How do you get a small helical protein to grip a surface that is greasy in some places and charged in others? That was the problem posed by our target, a YbgC/FadM family acyl-CoA thioesterase from Gammaproteobacteria. Its site combined a strand bearing charged side chains and accessible backbone groups with nonpolar loops and a cluster of aromatic rings.

The target sequence was: MTEHHAEVVLTVSFHDCDPMGVVWHGNYFRFFEVAREALLRSINYSYGEMAASGYVWPVVDTRVKYRQPLRCEETIRVSARITEYENRLRIDYEVRNAAGQIATKAHTLQVAVEQESQALCFVSPDILLERLGVKGC

The starting minibinder, 87 residues long, was: DNYYLEEAREYFAEFKYAAENGDVEEAKEIFTDFVFFYSDVNDRYQDMYHSGRLDYEEYDEEMDEMSELSDEFFRAAFKYFKKVAKR

Computed backbone of the complex, before any changes:
């Protein structure tokens, strides 16, 4: 099976944090977006290529499990991995703190919508499977 | 009272009925409506959490139940639509 994933290294900035010096929960989504962009670029299917293929891929679910806080100036590692692709695009994320512990787990779900018809794709478009290097039966 | 979860269950029941009767276009419409309903619910729970109307445990528990139902519905819909597309 293909294992499509990416990892980025980020430094938590002052602007990501609340007055207590920990990352405000809403700023985690920026971390996930950076990792997702890196992942999608690695399969040549990032934003521009999605649009060029005639599909938009709205995010319809984001779930975050906060296990430990992340702190200002901490170096963190954010991984993104495609775990479902046949009917929706599921990407799982892990955020590791400076100590190497998994501090956060998350996932996003995206569905494909045809640009011209605005119709929801009930089975993922072939272009996604092609870029992942998998073939449907 | 989790009215969102009850509404999600109604979508799923309506989908199953349409699918059992071979009403493919109805099943498509119901699933499409569910997907965007689910997206709206997720946005609303995030807003309630960010505004302090829910604490993290409340948010997490409500979203876990919705997520489980959503996953079941997506699996059923994928199985059905894949089958009818091959016919």
């Amino acid at each position: 099976m293909t294992e499509h994933h990416a990892e980025v290294v980020l430094t938590v900035s002052f602007h990501d944090c609340d007055p207590m010096g920990v990352v405000w929960h809403g700023n985690y989504f920026r971390f996930f977006e950076v990792a997702r962009e890196a992942l999608l670029r690695s399969i040549n299917y990032s934003y521009g290529e999605m649009a060029a293929s005639g599909y938009v891929w709205p995010v319809v679910d984001t779930r975050v499990k906060y296990r430990q806080p992340l702190r200002c100036e901490e170096t963190i590692r954010v991984s993104a991995r495609i775990t479902e692709y046949e009917n929706r695009l599921r990407i799982d994320y892990e955020v590791r703190n400076a100590a190497g512990q998994i501090a956060t787990k998350a996932h996003t779900l995206q569905v494909a919508v045809e640009q011209e018809s605005q119709a929801l794709c009930f089975v993922s478009p072939d272009i996604l499977l092609e870029r992942l290097g998998v073939k449907g039966c | 009272d989790n009215y969102y979860l009850e509404e999600a269950r109604e979508y799923f029941a309506e989908f199953k009925y349409a699918a059992e009767n071979g009403d493919v276009e109805e099943a498509k419409e119901i699933f499409t409506d569910f997907v965007f309903f689910y997206s709206d619910v997720n946005d609303r729970y995030q807003d309630m959490y960010h505004s302090g109307r829910l604490d993290y445990e409340e948010y997490d528990e409500e979203m876990d139940e919705m997520s489980e139902l959503s996953d079941e519905f997506f699996r059923a819909a994928f199985k059905y639509f894949k089958k009818v597309a091959k016919r």

The binder met the target with its second and third helices. A script chose the substitutions, making each variant from the best design so far, which I'll call the current lead. All structures were modelled, so every effect on binding is a prediction, not a measurement.

## Phe31Tyr + Phe36Trp

We began in helix 2, where Phe31 rested against target Leu120 and Phe122, while Phe36 only grazed target Val113. With Phe31Tyr + Phe36Trp applied, binding was predicted to strengthen, and this variant became the current lead.

Tyr31 kept the old contacts and added a hydrogen bond to target Asn87. The larger Trp36 spread across target Pro58, Val60, Val111 and Val113. Burying that nonpolar patch plausibly helped, although the two substitutions cannot be credited separately.

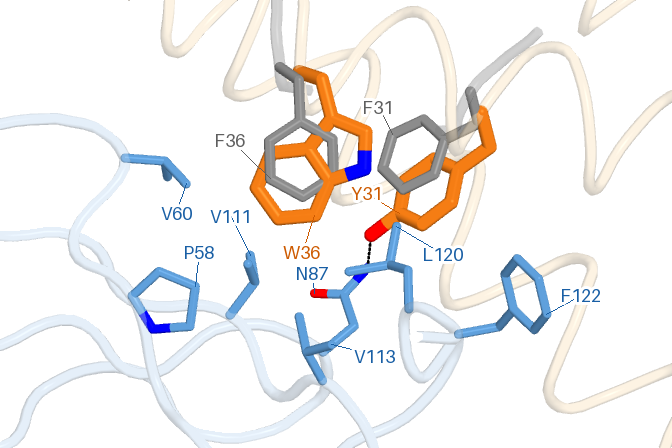
Phe31Tyr + Phe36Trp, with old side chains in gray, new ones in orange, and target residues including Pro58, Asn87, Val111 and Phe122 in blue. Each close-up shows one of several predicted models, with close polar atoms joined by dashes; the text follows the consensus of the predictions, so the two can differ.

## Tyr56Ile + Asp71Trp

In helix 3, Tyr56 lay against target Tyr66 and hydrogen-bonded to the backbone of target Val64 and Tyr66. Asp71 formed a salt bridge with target Arg88. In the calculations, Tyr56Ile + Asp71Trp appeared to compromise binding severely.

No reliable placement emerged. Isoleucine has no hydroxyl and tryptophan no charge, so two polar anchors may have gone at once.

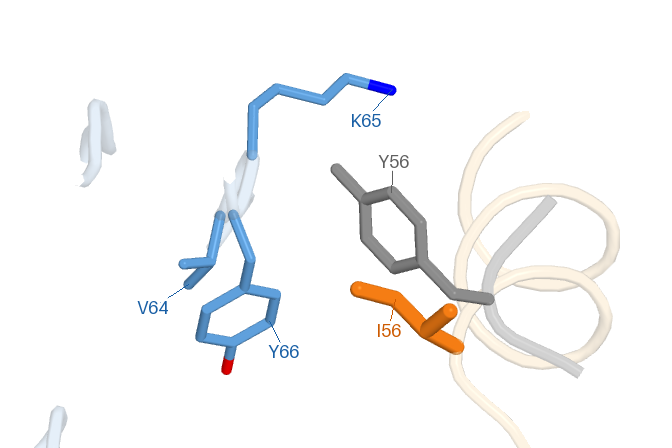
Tyr56Ile beside target Val64, Lys65 and Tyr66.

## Lys28Phe + Asp71Ser

Lys28, in helix 2, leaned on target Phe122, and Asp71 paired with target Arg88. So, Lys28Phe + Asp71Ser versus the current lead: predicted binding was far weaker.

The modelled complex was too uncertain to read contacts from. Losing the Asp71 charge again was a plausible cause, but the new ring at position 28 could also have contributed.

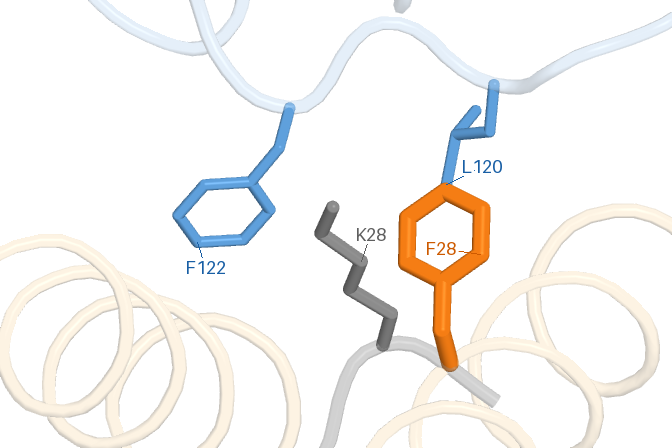
Lys28Phe near target Leu120 and Phe122.

## Met63Trp + Asp64Gln

Midway along helix 3, Met63 touched target Arg63, and Asp64 made salt bridges with target Arg63 and Lys65. When Met63Trp + Asp64Gln was applied, the grip on the target was expected to weaken.

Trp63 contacted target Arg63 and hydrogen-bonded to target Asp61, while binder Asn42 lost its bonds to target Asp61 and Val60. Gln64 hydrogen-bonded to target Arg63. The new bonds probably did not repay the lost charge pairs and the rearrangement along the strand.

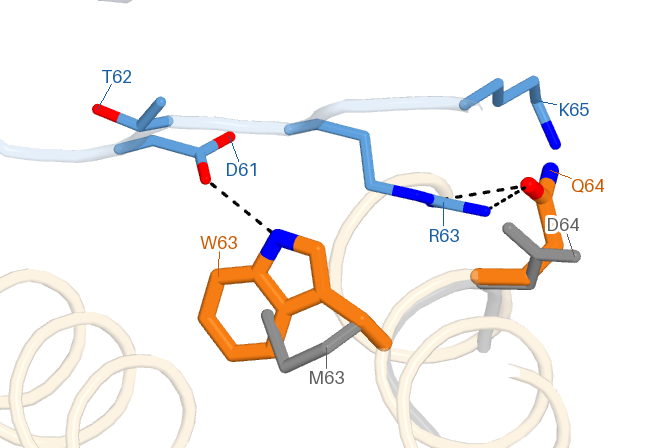
Met63Trp + Asp64Gln with target Asp61, Thr62, Arg63 and Lys65.

## Tyr49Ser + Phe74Leu

Tyr49, in helix 2, sat against target His25. Phe74, in helix 3, lay on target Arg88 and made a backbone hydrogen bond with target Asn87. By the modelling, Tyr49Ser + Phe74Leu appeared to cost a great deal of binding.

The variant could not be positioned with confidence. Two broad rings had given way to smaller side chains, which likely removed support in separate parts of the interface.

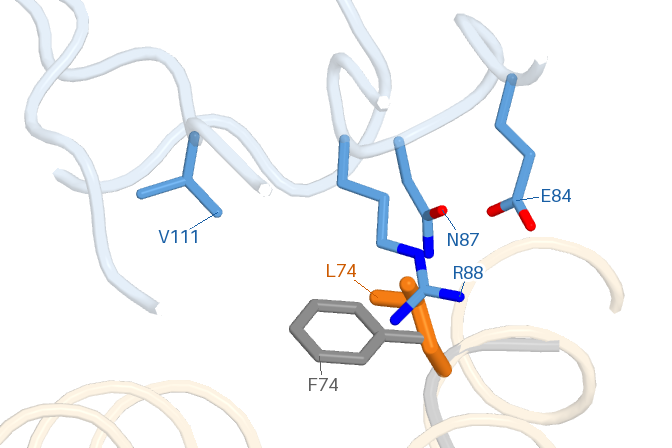
Phe74Leu, laid onto the earlier design's pose, with target Asn87, Arg88 and Val111.

## Met63Leu + Phe81Arg

Met63 rested on target Arg63, and Phe81, late in helix 3, met target Phe122. Set against the current lead, Met63Leu + Phe81Arg was predicted to bind more weakly.

Leu63 preserved methionine's contacts, and Arg81 reached target Phe122 and Val123. Elsewhere, packing around target Phe122 was reshuffled, Tyr31 lost its bond to target Asn87, and Trp36 left target Val111. A charge may have suited this nonpolar loop less well than a ring.

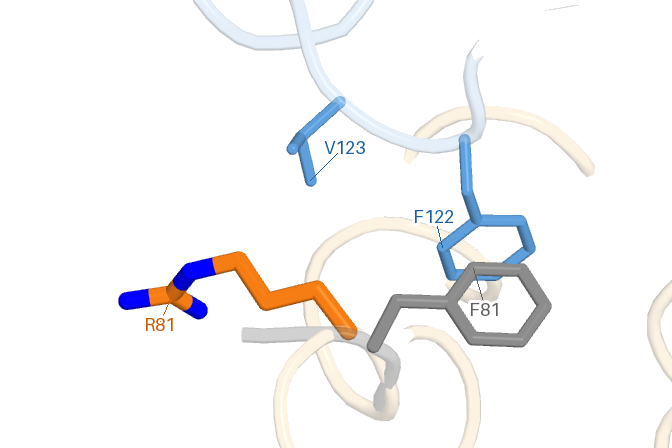
Phe81Arg next to target Phe122 and Val123.

## Ser39Phe + Asp60Tyr

Ser39, in helix 2, touched target Val60, while Asp60, in helix 3, formed salt bridges with target Arg63 and Lys65. With Ser39Phe + Asp60Tyr in place, computed binding weakened.

Phe39 contacted target Val59 and Val60, but Trp36 lost target Val111. Tyr60 still lay against target Lys65, without either salt bridge. Added bulk was apparently a poor exchange for complementary charge.

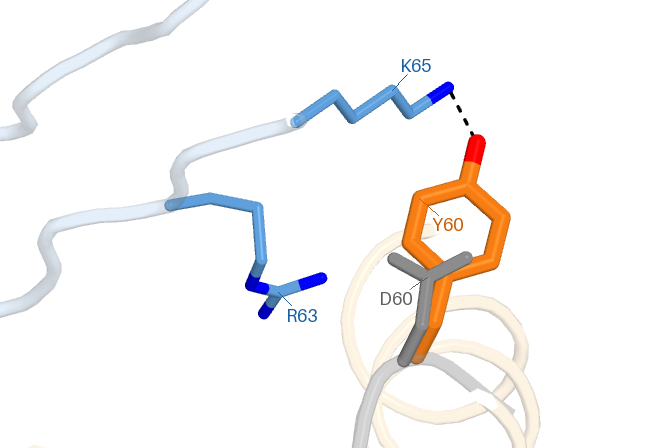
Asp60Tyr with target Arg63 and Lys65.

## Gln46Glu + Phe74Thr

Gln46, in helix 2, touched target Phe29 and hydrogen-bonded to the backbone of target Thr62. Phe74 covered target Arg88. In the prediction, Gln46Glu + Phe74Thr appeared to undermine binding badly.

Glu46 only brushed its former partners. Thr74 still met target Arg88, but the backbone bond with target Asn87 disappeared. Glutamate lacks glutamine's hydrogen-bond donor, and threonine is small and a poor helix former, so either could have been responsible.

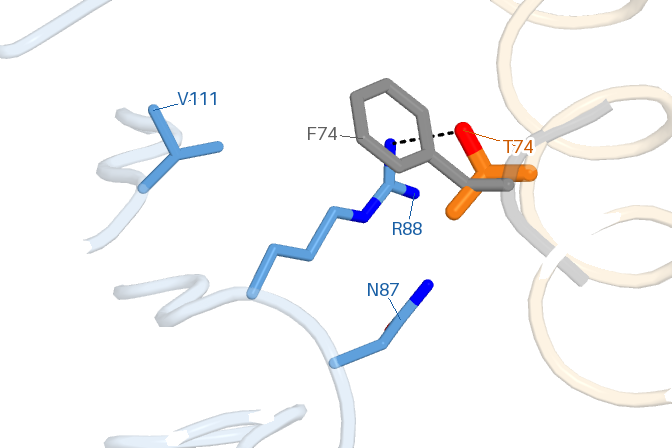
Phe74Thr among target Asn87, Arg88 and Val111.

## Lys28Thr + Tyr59Leu

Lys28 lay against target Phe122, whereas Tyr59, in helix 3, merely skimmed target Thr62 and Arg63. So, Lys28Thr + Tyr59Leu versus the current lead: modelled binding was much weaker.

Neither new residue held a consistent contact, and the binder shifted on the target, with Tyr31, Trp36 and Ser39 each losing an interaction. The old side chains may have helped set the binder's shape or orientation, though their modest contacts did not explain so large a drop.

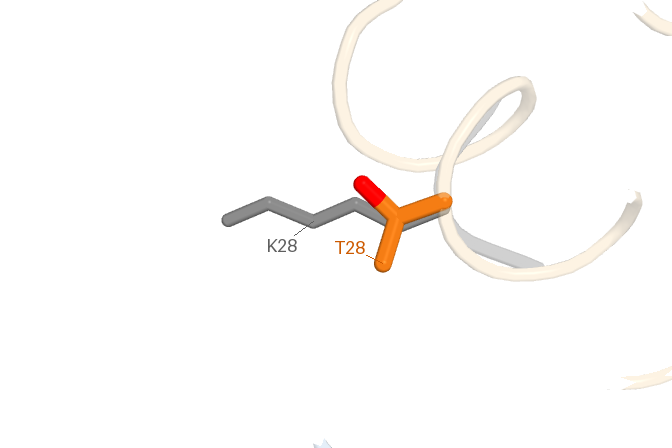
Lys28Thr, with the old binder laid onto the new pose and no target residue near enough to draw.

## Tyr56Ala + Ser70Asp

Tyr56 bonded to the target backbone at Val64 and Tyr66, and Ser70, also in helix 3, hardly reached target Arg88. Once Tyr56Ala + Ser70Asp was applied, binding was expected to fall sharply.

There was no trustworthy complex to inspect. An acid near arginine might sound attractive, but alanine gave up both ring and hydroxyl, a loss that probably outweighed any such benefit.

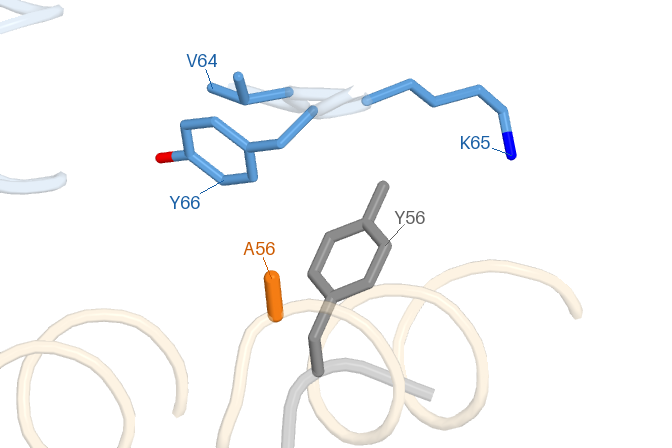
Tyr56Ala alongside target Val64, Lys65 and Tyr66.

## Ser67Met + Phe81Ile

In helix 3, Ser67 hydrogen-bonded to target Arg63, and Phe81 contacted target Phe122. According to the calculations, Ser67Met + Phe81Ile appeared to reduce binding.

Met67 made only glancing contact with target Arg63 and His107, while Ile81 stayed on target Phe122. Tyr31 and Trp36 again lost their links to target Asn87 and Val111, respectively. The missing serine bond and the smaller surface at position 81 were both plausible costs.

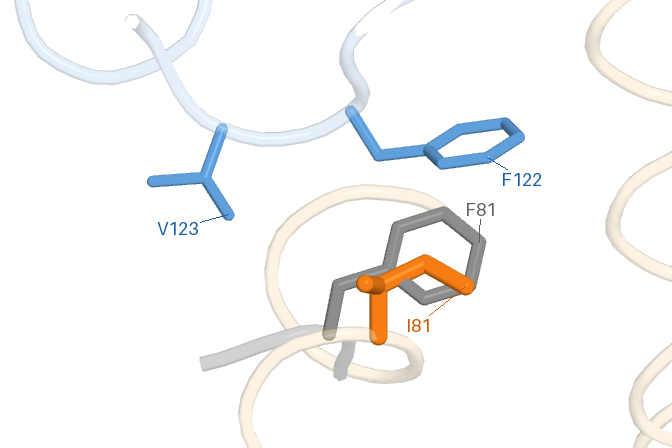
Phe81Ile near target Phe122 and Val123.

## Val35Ala + Phe78Tyr

Val35, in helix 2, nestled against target Val111 and Leu120. Phe78, in helix 3, contacted target Glu86, Asn87 and Val123. Compared with the current lead, Val35Ala + Phe78Tyr was predicted to bind far more weakly.

These modest chemical changes left no convincing bound arrangement. Alanine may have opened a cavity, or the added hydroxyl may have lacked room.

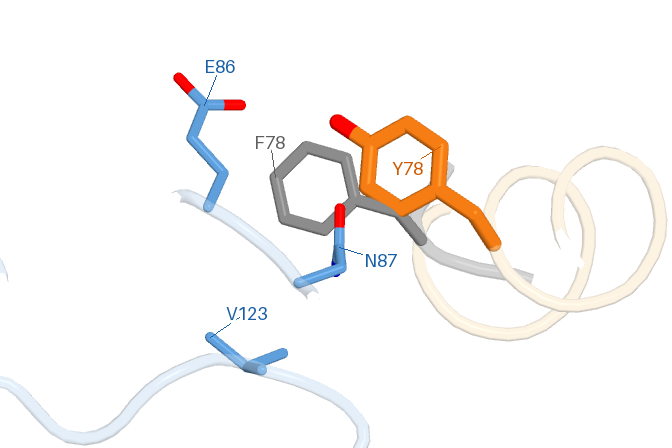
Phe78Tyr with target Glu86, Asn87 and Val123.

## Tyr56Gln + Phe81Leu

Tyr56 held the target backbone at Val64 and Tyr66, and Phe81 rested on target Phe122. With Tyr56Gln + Phe81Leu applied, the association was predicted to weaken.

Leu81 retained its partner, but Gln56 only grazed target Val64, Lys65 and Tyr66. Glutamine can form hydrogen bonds, so this hinted that tyrosine's reach and rigidity mattered too, although the leucine may have shared the blame.

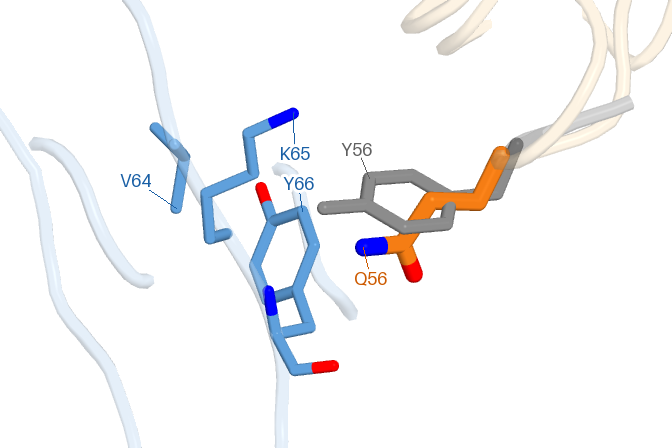
Tyr56Gln facing target Val64, Lys65 and Tyr66.

## Asn42Gly + Phe74Tyr

Asn42, in helix 2, hydrogen-bonded to target Asp61 and the backbone of target Val60, while Phe74 engaged target Asn87 and Arg88. In the models, Asn42Gly + Phe74Tyr appeared to impair binding greatly.

Tyr74 kept those contacts, but Gly42 made no lasting ones. Glycine removed a link to the strand and tends to destabilize helices, making it the likelier cause, though the tyrosine could not be cleared.

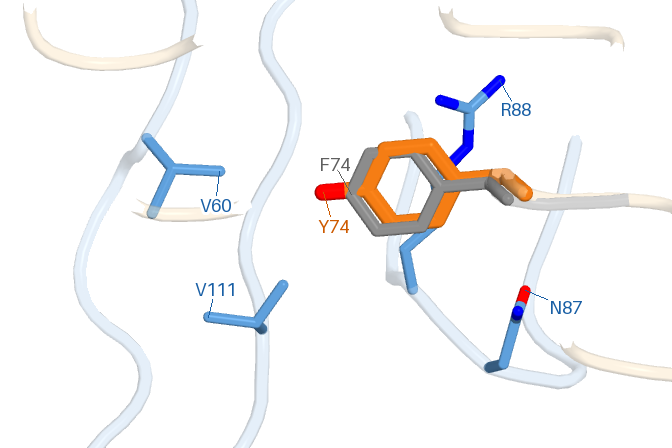
Phe74Tyr with target Val60, Asn87, Arg88 and Val111.

## Tyr49Phe + His50Phe

Near the end of helix 2, Tyr49 touched target His25, and His50 touched target His25 and Phe29. So, Tyr49Phe + His50Phe versus the current lead: predicted binding was tighter, and both substitutions were carried forward.

Phe49 now contacted target His25 and Tyr66, and Phe50 fitted against target Trp24, His25, Gly26 and Phe29. Gln46 lost its bond to the backbone of target Thr62. Together, the less polar rings seemed to cover the aromatic cluster well enough to outweigh that loss.

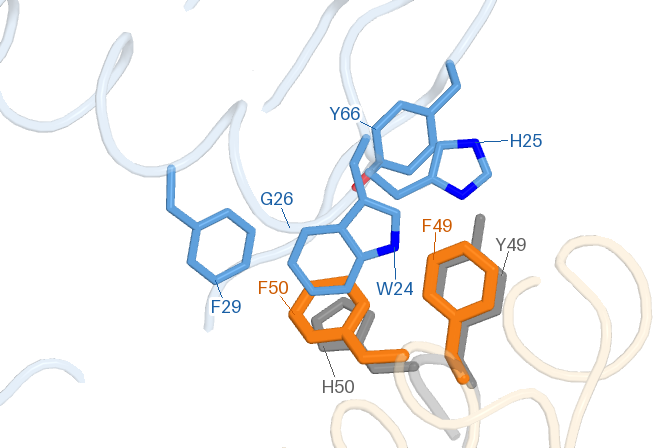
Tyr49Phe + His50Phe with target Trp24, His25, Gly26, Phe29 and Tyr66.

## Ser39Lys + Ser67Glu

Ser39 sat by target Val60, and Ser67 hydrogen-bonded to target Arg63. When Ser39Lys + Ser67Glu was applied, binding was expected to stay about the same, and the current lead stood.

Lys39 still touched target Val60. Glu67 gained a salt bridge with target Arg63 but also approached the negative target Asp61, so attraction and repulsion may have cancelled.

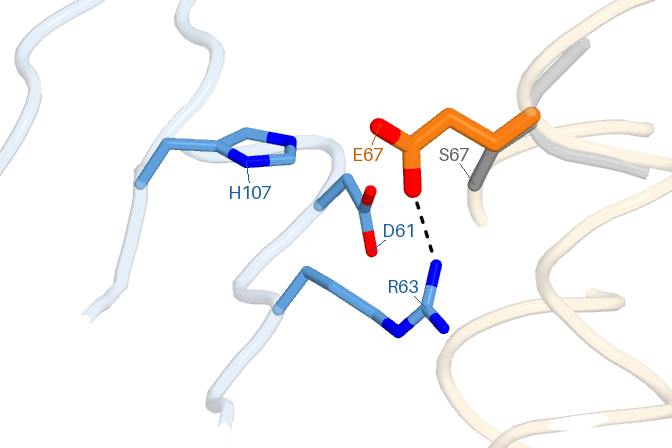
Ser67Glu near target Asp61, Arg63 and His107.

## Tyr38Leu + Gln46Asn

In helix 2, Tyr38 lay against target Asp61 and hydrogen-bonded to it, while Gln46 touched target Phe29. By the calculations, Tyr38Leu + Gln46Asn appeared roughly neutral, and it was not kept.

Leu38 scarcely reached target Val60 and Asp61, but Asn46 and Asn42 both bonded to the backbone of target Thr62. These gains may have balanced the lost bonds to target Val60, Asp61 and Arg63.

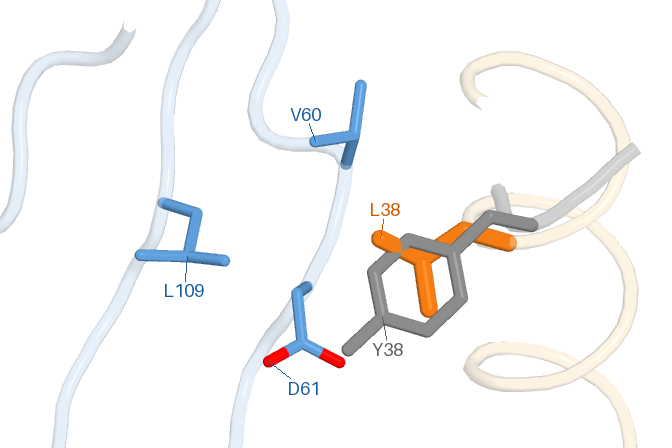
Tyr38Leu beside target Val60, Asp61 and Leu109.

## What the site asked of a binder

The best design overall carried Phe31Tyr + Phe36Trp + Tyr49Phe + His50Phe. It was predicted to bind far better than the starting design, with a confidently modelled interface.

Its sequence was: DNYYLEEAREYFAEFKYAAENGDVEEAKEIYTDFVWFYSDVNDRYQDMFFSGRLDYEEYDEEMDEMSELSDEFFRAAFKYFKKVAKR

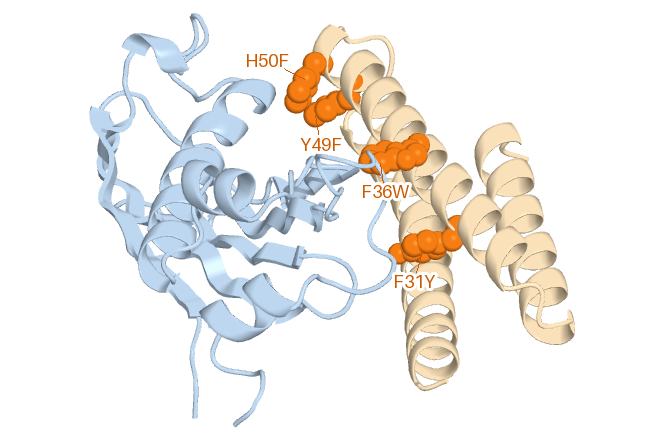
The final complex, with the target in pale blue, the binder in pale orange and the substituted side chains as orange spheres.

The predictions favored broad aromatic coverage of two target patches: binder Tyr31 and Trp36 on the nonpolar loops, and binder Phe49 and Phe50 around target His25. Tyr31's bond to target Asn87 was absent from the final model, so I would not count on it.

Along the target strand, they favored hydrogen bonds to the backbone from binder Asn42 and Tyr56, with acids at binder positions 60 and 64 facing target Arg63 and Lys65. They also favored keeping Asp71 opposite target Arg88, and the packing supplied by binder Lys28, Val35, Met63, Phe74, Phe78 and Phe81. Binder positions 38, 39, 46 and 67 tolerated some changes, without gain.

Because substitutions always came in pairs, each single-position preference remained an inference. Taken together, the predictions argued against shrinking the aromatic anchors, neutralizing the paired acids or stripping away hydrogen bonds to the strand without replacing them. They favored a binder that kept those polar links while covering more of the nonpolar surface on either side.